A phenylalanine in a loop is the most distinctive residue of this site on TsaE, the bacterial tRNA threonylcarbamoyladenosine biosynthesis protein, paired here with an 87-residue minibinder.

Target sequence: MEFITSSEKETKLLASKFSKKLKTGDVVLLIGPLGAGKTVFAKGILKGLGEKEDSVRSPSFTLIREYHTKQGKVYHIDLYRLRRKEELINLGYQDYFYSPSAVVLVEWANKVEGLIPKGKKVIIDFLGINKRRIKIIE

Starting binder: QEVDEDSLLTYYLPNDPKLFGKPGSEWRLRVYTVKEFKEALKANGYELTKVERDGKHYRIKIDGDTYIVPRASKAAYEKNKAEEAKQ

Computed backbone of the complex, before any changes:
Amino acid sequence: MEFITSSEKETKLLASKFSKKLKTGDVVLLIGPLGAGKTVFAKGILKGLGEKEDSVRSPSFTLIREYHTKQGKVYHIDLYRLRRKEELINLGYQDYFYSPSAVVLVEWANKVEGLIPKGKKVIIDFLGINKRRIKIIE
Amino acid sequence: QEVDEDSLLTYYLPNDPKLFGKPGSEWRLRVYTVKEFKEALKANGYELTKVERDGKHYRIKIDGDTYIVPRASKAAYEKNKAEEAKQ
């Protein structure tokens, strides 16, 4: 399915609606260029699952954040800082991608193709300053 | 349960401590004791309030947010300290 959004608010609302299909054991791969809205989409999912959005002051201290929602654990994994997929293996993080008790959100998943389970793909592309094309592949 | 302050963890840090956690900095893996990590966070205006073992990792809490970081070996810590001494 393909969607066009015209603001961050619309992207978050789409993500919140999409989150209603998610259950523990699901993996969501957020794919797109820098600044396309992967983190905005992830925040929308978390809001839809009943968690507060990250604050503006919340820089990533590591690759994996953990949230507790009404529907269980969520791991938000951001691979932006990852230089080589061998680093992921050396850090032992692959186990978190296969968590049966969590929803797993992965930004920059293309950096580790072949090392993570297949999941729902959310592909975000620029169409303009405020416009995005969002493709969801289940 | 909290872990020993001499326990070892791996974390991404920039080469410049003043750029700790900022976008655009070059990140490197660093190995800390829990004590050293607390001190580094505090020096940068953050507070580590919980460290909990989770298999091969620690679950840590910084200013109310929860993160997963790898546990580290003593060998990795010694290697990291030797590399720091050359800088």

That phenylalanine is target F61, initially surrounded by binder Y11, F20, L41, Y46, I62 and Y67. Each round mutates the reference, meaning the best design so far. All structures and mutation effects come from computer predictions, not measurements.

## Round 1: Y11I+W27Y

The binder with Y11I+W27Y is predicted to outbind the starting design. I11 still touches target F61 but loses the tyrosine's hydrogen bond to its backbone, and position 27 lets go of target R81. Binder Y12 gains a backbone pairing with F61, so the smaller I11 may let the strand settle closer, though neither mutation is isolated. Both carry forward.

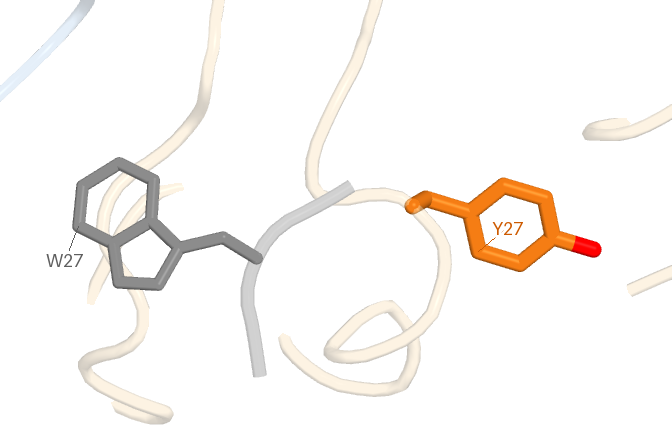
W27Y, with the old binder laid onto the new pose, the old side chain gray and the new orange; target residues, blue in close-ups, are too distant to appear. Dashes in these pictures mark polar contacts in a single prediction; some don't hold up in repeat predictions, and the text doesn't count them.

## Round 2: Y12L+P14L+R59N

When Y12L+P14L+R59N enters the reference, predicted binding is greatly weakened. No reliable complex emerges. In the reference, Y12 hydrogen-bonds to target E87, P14 rests on target P59 and F61, and R59 forms a salt bridge with target E66. Disturbing any of these could be responsible.

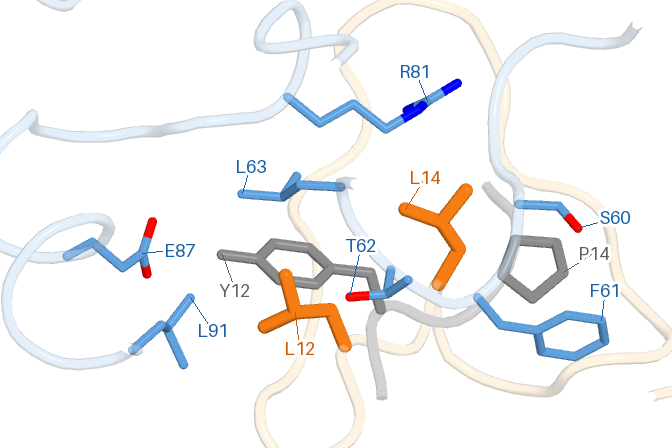
Y12L and P14L, with target F61, L63, R81 and E87.

## Round 3: Y12H+L41F

For Y12H+L41F, the computed verdict is an impaired binder. H12 keeps the backbone pairing with target F61 but loses target T62, R81 and E87, while F41 touches F61 as leucine did. Histidine may cover its patch poorly, or the larger F41 may crowd the pocket.

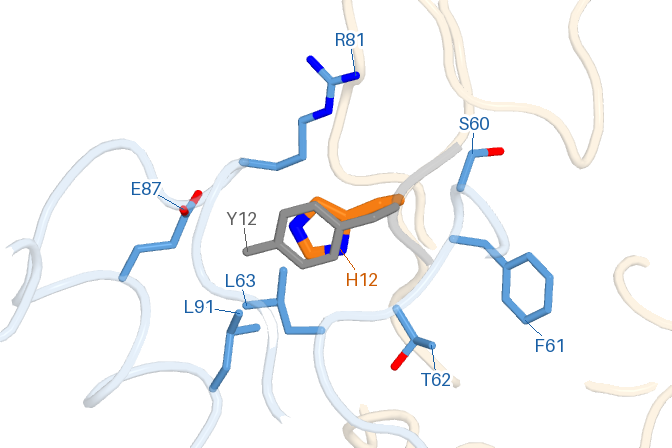
Y12H, with target F61, T62, L63 and E87.

## Round 4: Y12F

Y12F has a neutral influence on predicted binding, so the reference stays. The hydrogen bond to target E87 disappears, but the ring still lies against target T62 and L63 and now meets L91. The hydroxyl therefore looks dispensable.

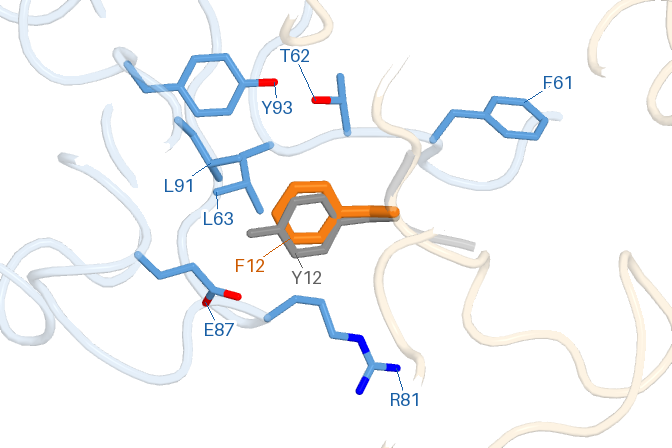
Y12F, with target T62, L63, E87 and L91.

## Round 5: Y67M

Y67M is predicted to be affinity-enhancing and joins the reference. Methionine keeps the contacts with target S60, F61, T62 and R65, giving up a hydrogen bond to the target P59 backbone. Elsewhere, binder L29 reaches target E87 and binder I62 reaches target S58. A flexible nonpolar chain probably fits this loop more easily than a rigid ring.

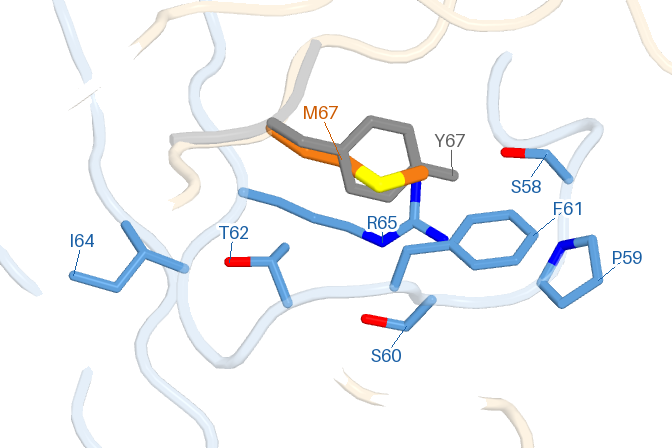
Y67M, with target P59, S60, F61, T62 and R65.

## Round 6: L41F+R59M

L41F+R59M versus the reference: much weaker in the prediction. The binder cannot be placed with confidence. Methionine cannot replace the R59 salt bridge to target E66, and F41 adds bulk where leucine meets target F61, so either could contribute.

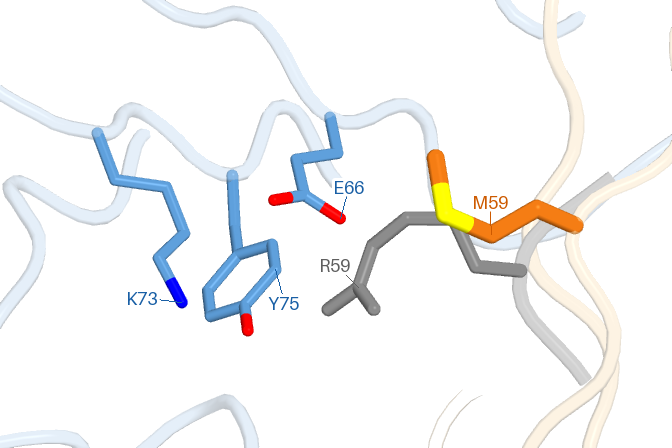
R59M, with target E66, K73 and Y75.

## Round 7: I11Y+S25G+P70V

The binder with I11Y+S25G+P70V is predicted to underperform the reference badly. There is no trustworthy arrangement to inspect. In the reference, I11 touches target F61 and P70 sits against target L91 and Y93, while S25 only grazes target R83, making positions 11 and 70 the likelier causes.

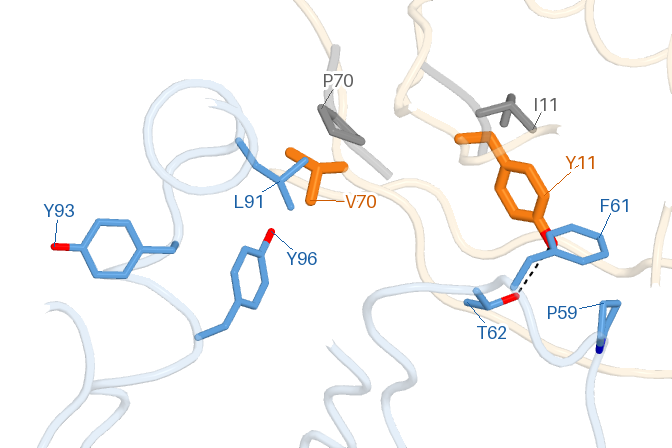
P70V and I11Y, with target F61, L91 and Y93.

## Round 8: F20L+L29F+H57M

With F20L+L29F+H57M introduced, predicted binding is essentially unchanged, and none is kept. F29 extends from target E87 onto L88, L91 and Y93. M57 stays on target G92, Y93 and Y96 without histidine's hydrogen bond to the L91 backbone, and position 20 shifts from target F61 to P59. Gains and losses may cancel.

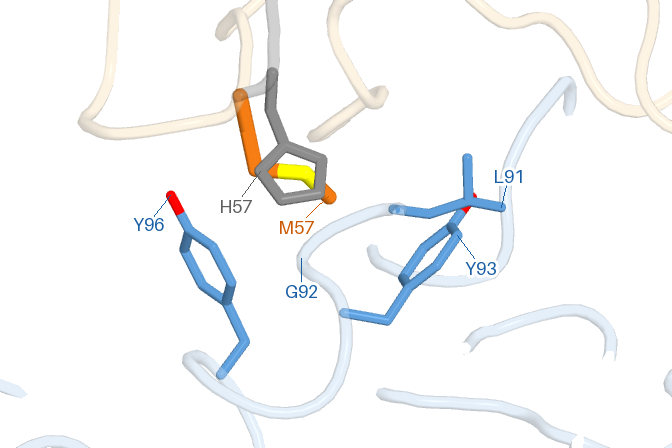
H57M, with target L91, G92, Y93 and Y96.

## Round 9: L29F

For L29F alone, the computed verdict is an impaired binder. The ring keeps target E87 and adds L91, and binder D54 gains a hydrogen bond to target Y96. These contacts do not explain the drop.

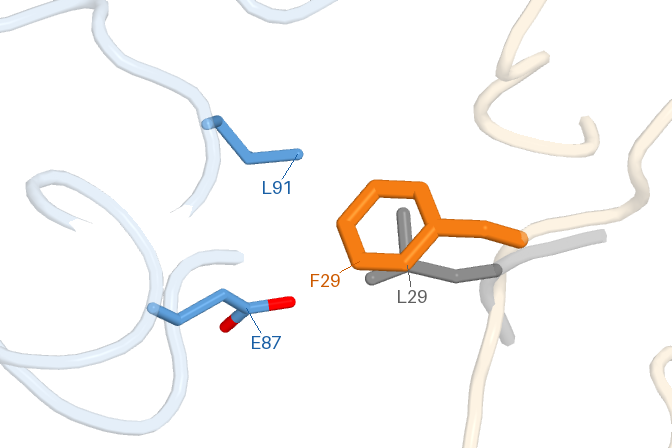
L29F, with target E87 and L91.

## Round 10: D65P

D65P disfavors predicted binding. The aspartate hydrogen-bonds to target S58 and the backbone of R57 and S58, and forms a salt bridge with target R65. Proline merely leans on target R65 and Y67. Losing that polar network is the likely cost, though proline may also strain the strand.

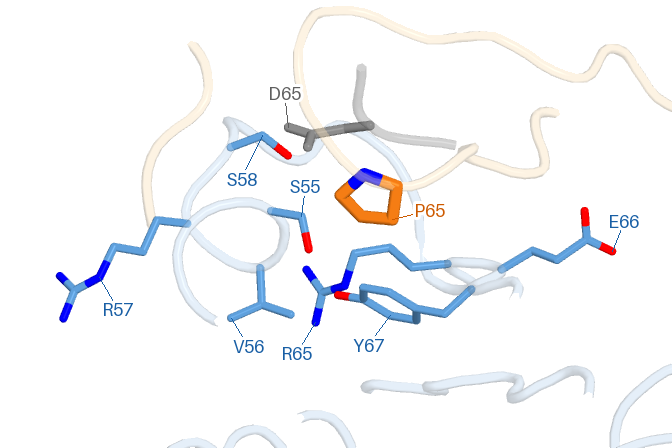
D65P, with target R57, S58, R65 and Y67.

## Round 11: S25E+F37W+M67N

S25E+F37W+M67N is predicted to be strongly affinity-lowering. N67 hydrogen-bonds to target T62 and R65 but leaves S60 and F61, and binder I11 also loses F61. W37 still touches that ring, and E25 gains a backbone hydrogen bond with target R81. The new polar bonds may be a poor exchange for nonpolar cover around F61, although tryptophan's bulk could also matter.

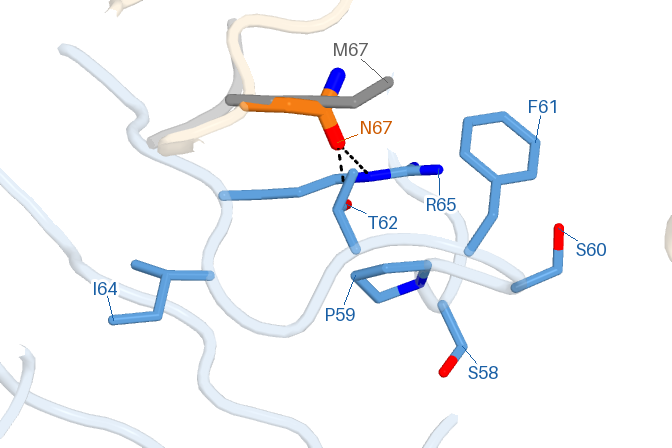
M67N, with target S60, F61, T62 and R65.

## Round 12: L13Q

L13Q versus the reference: equivalent in the prediction, and not kept. Leucine only brushes target R81, and glutamine finds no lasting partner. A position this peripheral can apparently tolerate a polar side chain.

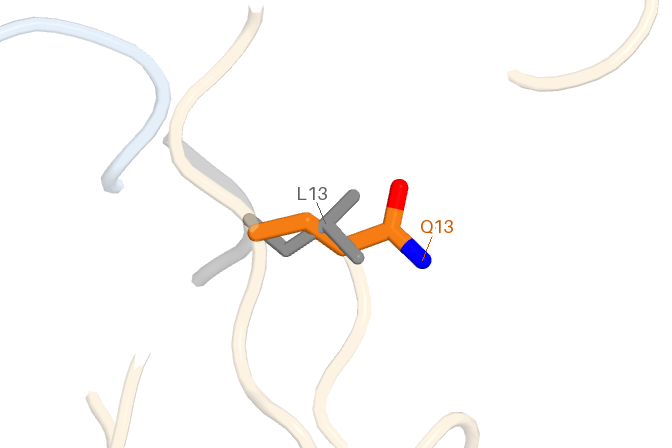
L13Q, with no target residue near enough to draw.

## Round 13: F37Q

The binder with F37Q is predicted to fall far short of the reference. F37, on the first helix, touches target F61, whereas glutamine makes no stable target contact. Binder Y12, I62 and M67 lose contacts too, suggesting that F37 both lines the pocket and supports its shape.

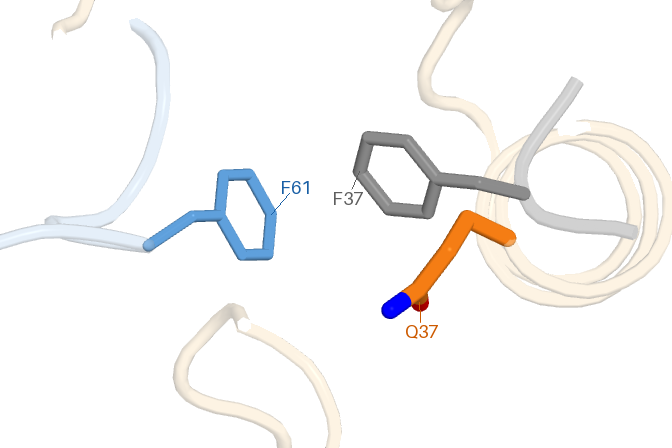
F37Q, with target F61.

## Round 14: H57N+D63Y+P70V

When H57N+D63Y+P70V is introduced, predicted binding is weakened. N57 hydrogen-bonds to target Y96 and the L91 backbone but gives up the packing against G92, Y93 and Y96. V70 keeps target L91 and loses Y93, while position 63 stays marginal beside target R57. Uncovering Y93 is a plausible shared cause.

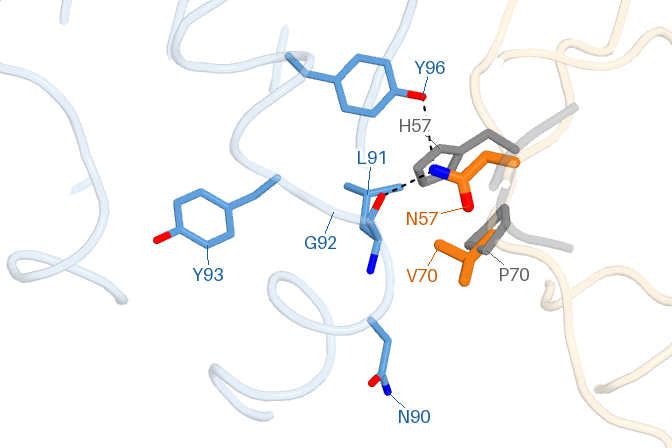
H57N and P70V, with target L91, G92, Y93 and Y96.

## Round 15: I11F+Y27W+M67Y

For I11F+Y27W+M67Y, the computed verdict is an impaired binder. F11 still meets target F61, W27 trades contact with target Y80 for a backbone hydrogen bond with R83, and binder Y67 loses target S60. Undoing the round 5 mutation probably accounts for some of the decline.

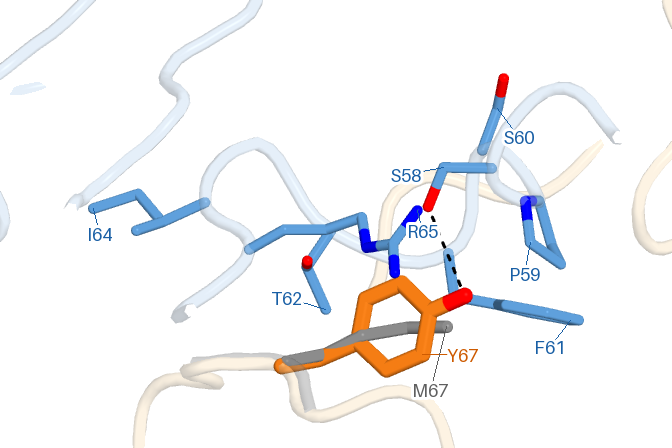
M67Y, with target S60, F61, T62 and R65.

## Round 16: R59D

R59D strongly disfavors predicted binding, leaving no dependable bound structure. Arginine pairs with target E66 despite the nearby positive charge of target K73. Aspartate is shorter and would face E66 with a like charge. This single mutation supports the idea that losing the salt bridge also hurts in rounds 2 and 6.

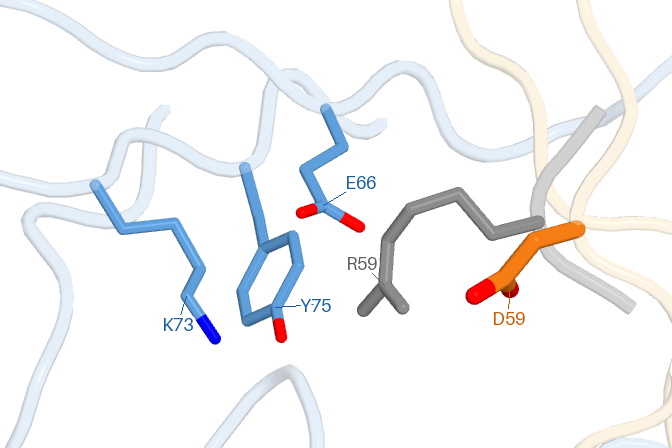
R59D, with target E66, K73 and Y75.

## Round 17: P14K+I62V+P70R

P14K+I62V+P70R is predicted to lower affinity sharply. K14 leaves target P59 and F61 and only skims S60. V62 keeps target F61 but loses S58, and R70 keeps target L91 but loses Y93. Long charged chains probably substitute poorly for compact prolines on these largely nonpolar patches, though the effects cannot be separated.

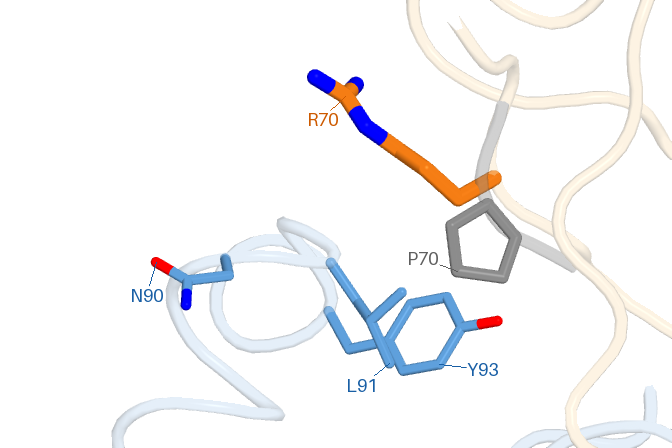
P70R, with target N90, L91 and Y93.

## Round 18: Y12F+H57N+P70S

Y12F+H57N+P70S versus the reference: weaker in the prediction. N57 and S70 hydrogen-bond to the target backbone at G92 and L91 respectively, but both lose target Y93. F12 drops target T62 and E87. Since Y12F alone is neutral in round 4, the two small polar replacements are the likelier cause.

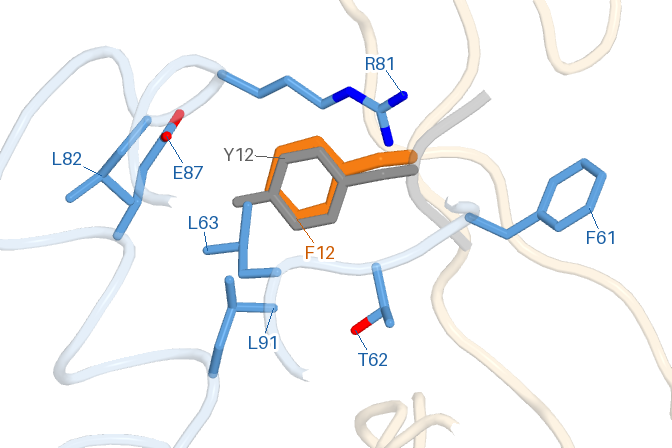
Y12F, with target F61, L63, R81 and L91.

## Round 19: Y12F+L29F+H57M

The binder with Y12F+L29F+H57M is predicted to outbind the reference, and all three mutations are kept. F12 retains its backbone pairing with target F61 but releases E87 and L91. F29 covers both of those plus target Y93, and M57 lies against target G92, Y93 and Y96.

Y12F alone is neutral on an earlier reference and L29F alone is unfavorable, so context seems to matter. Removing the hydroxyl may make room for F29, or M57 may help seat it, since F29 reaches Y93 only in variants carrying M57. H57M is never tested alone.

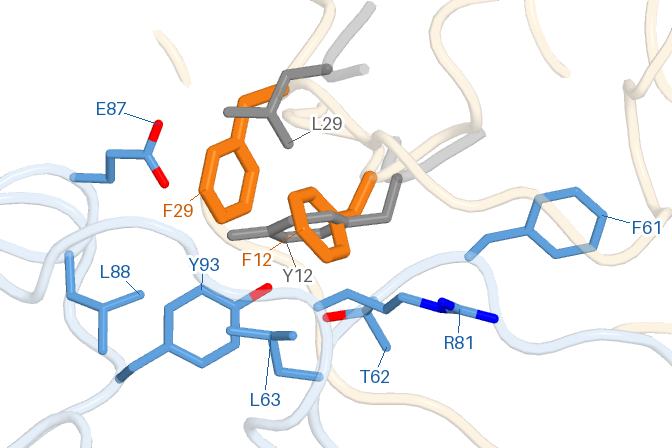
Y12F and L29F, with target F61, L63, E87 and Y93.

## What this target wants

The round 19 design is the best overall and is predicted to bind far better than the start. It carries Y11I+Y12F+W27Y+L29F+H57M+Y67M.

Final binder: QEVDEDSLLTIFLPNDPKLFGKPGSEYRFRVYTVKEFKEALKANGYELTKVERDGKMYRIKIDGDTMIVPRASKAAYEKNKAEEAKQ

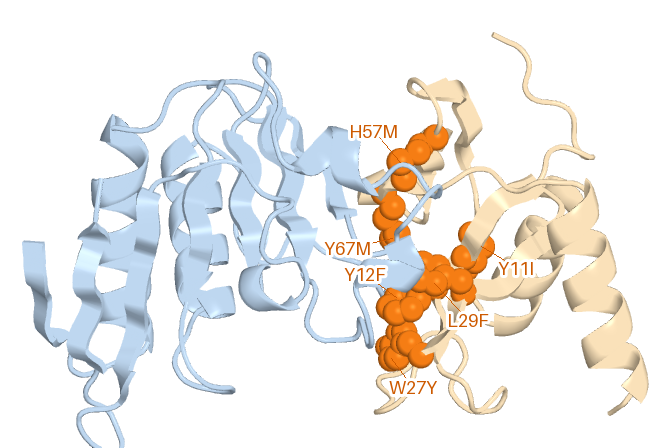
The final complex, with the target pale blue, the binder pale orange and side chains that differ from the start as orange spheres.

The predictions favor a nonpolar pocket around target F61, lined by binder residues including I11, F20, F37, L41, I62 and M67. Single mutations favor phenylalanine over glutamine at 37 and methionine over tyrosine at 67. Beside the pocket, binder position 12 suits phenylalanine or tyrosine, with its backbone paired to F61.

They also favor keeping the polar anchors: binder R59 against target E66, and binder D65 against target S58 and R65. These accompany the strand pairing of binder T66 and I68 with target E66 and I64, which no round mutates.

On the target patch around L91, Y93 and Y96, the predictions favor binder P70 together with the combination of F12, F29 and M57. They argue against F29 on its own, against removing either charged anchor, and, on the evidence of combined mutations, against trading nonpolar contact at binder positions 57, 67 and 70 for small hydrogen-bonding side chains.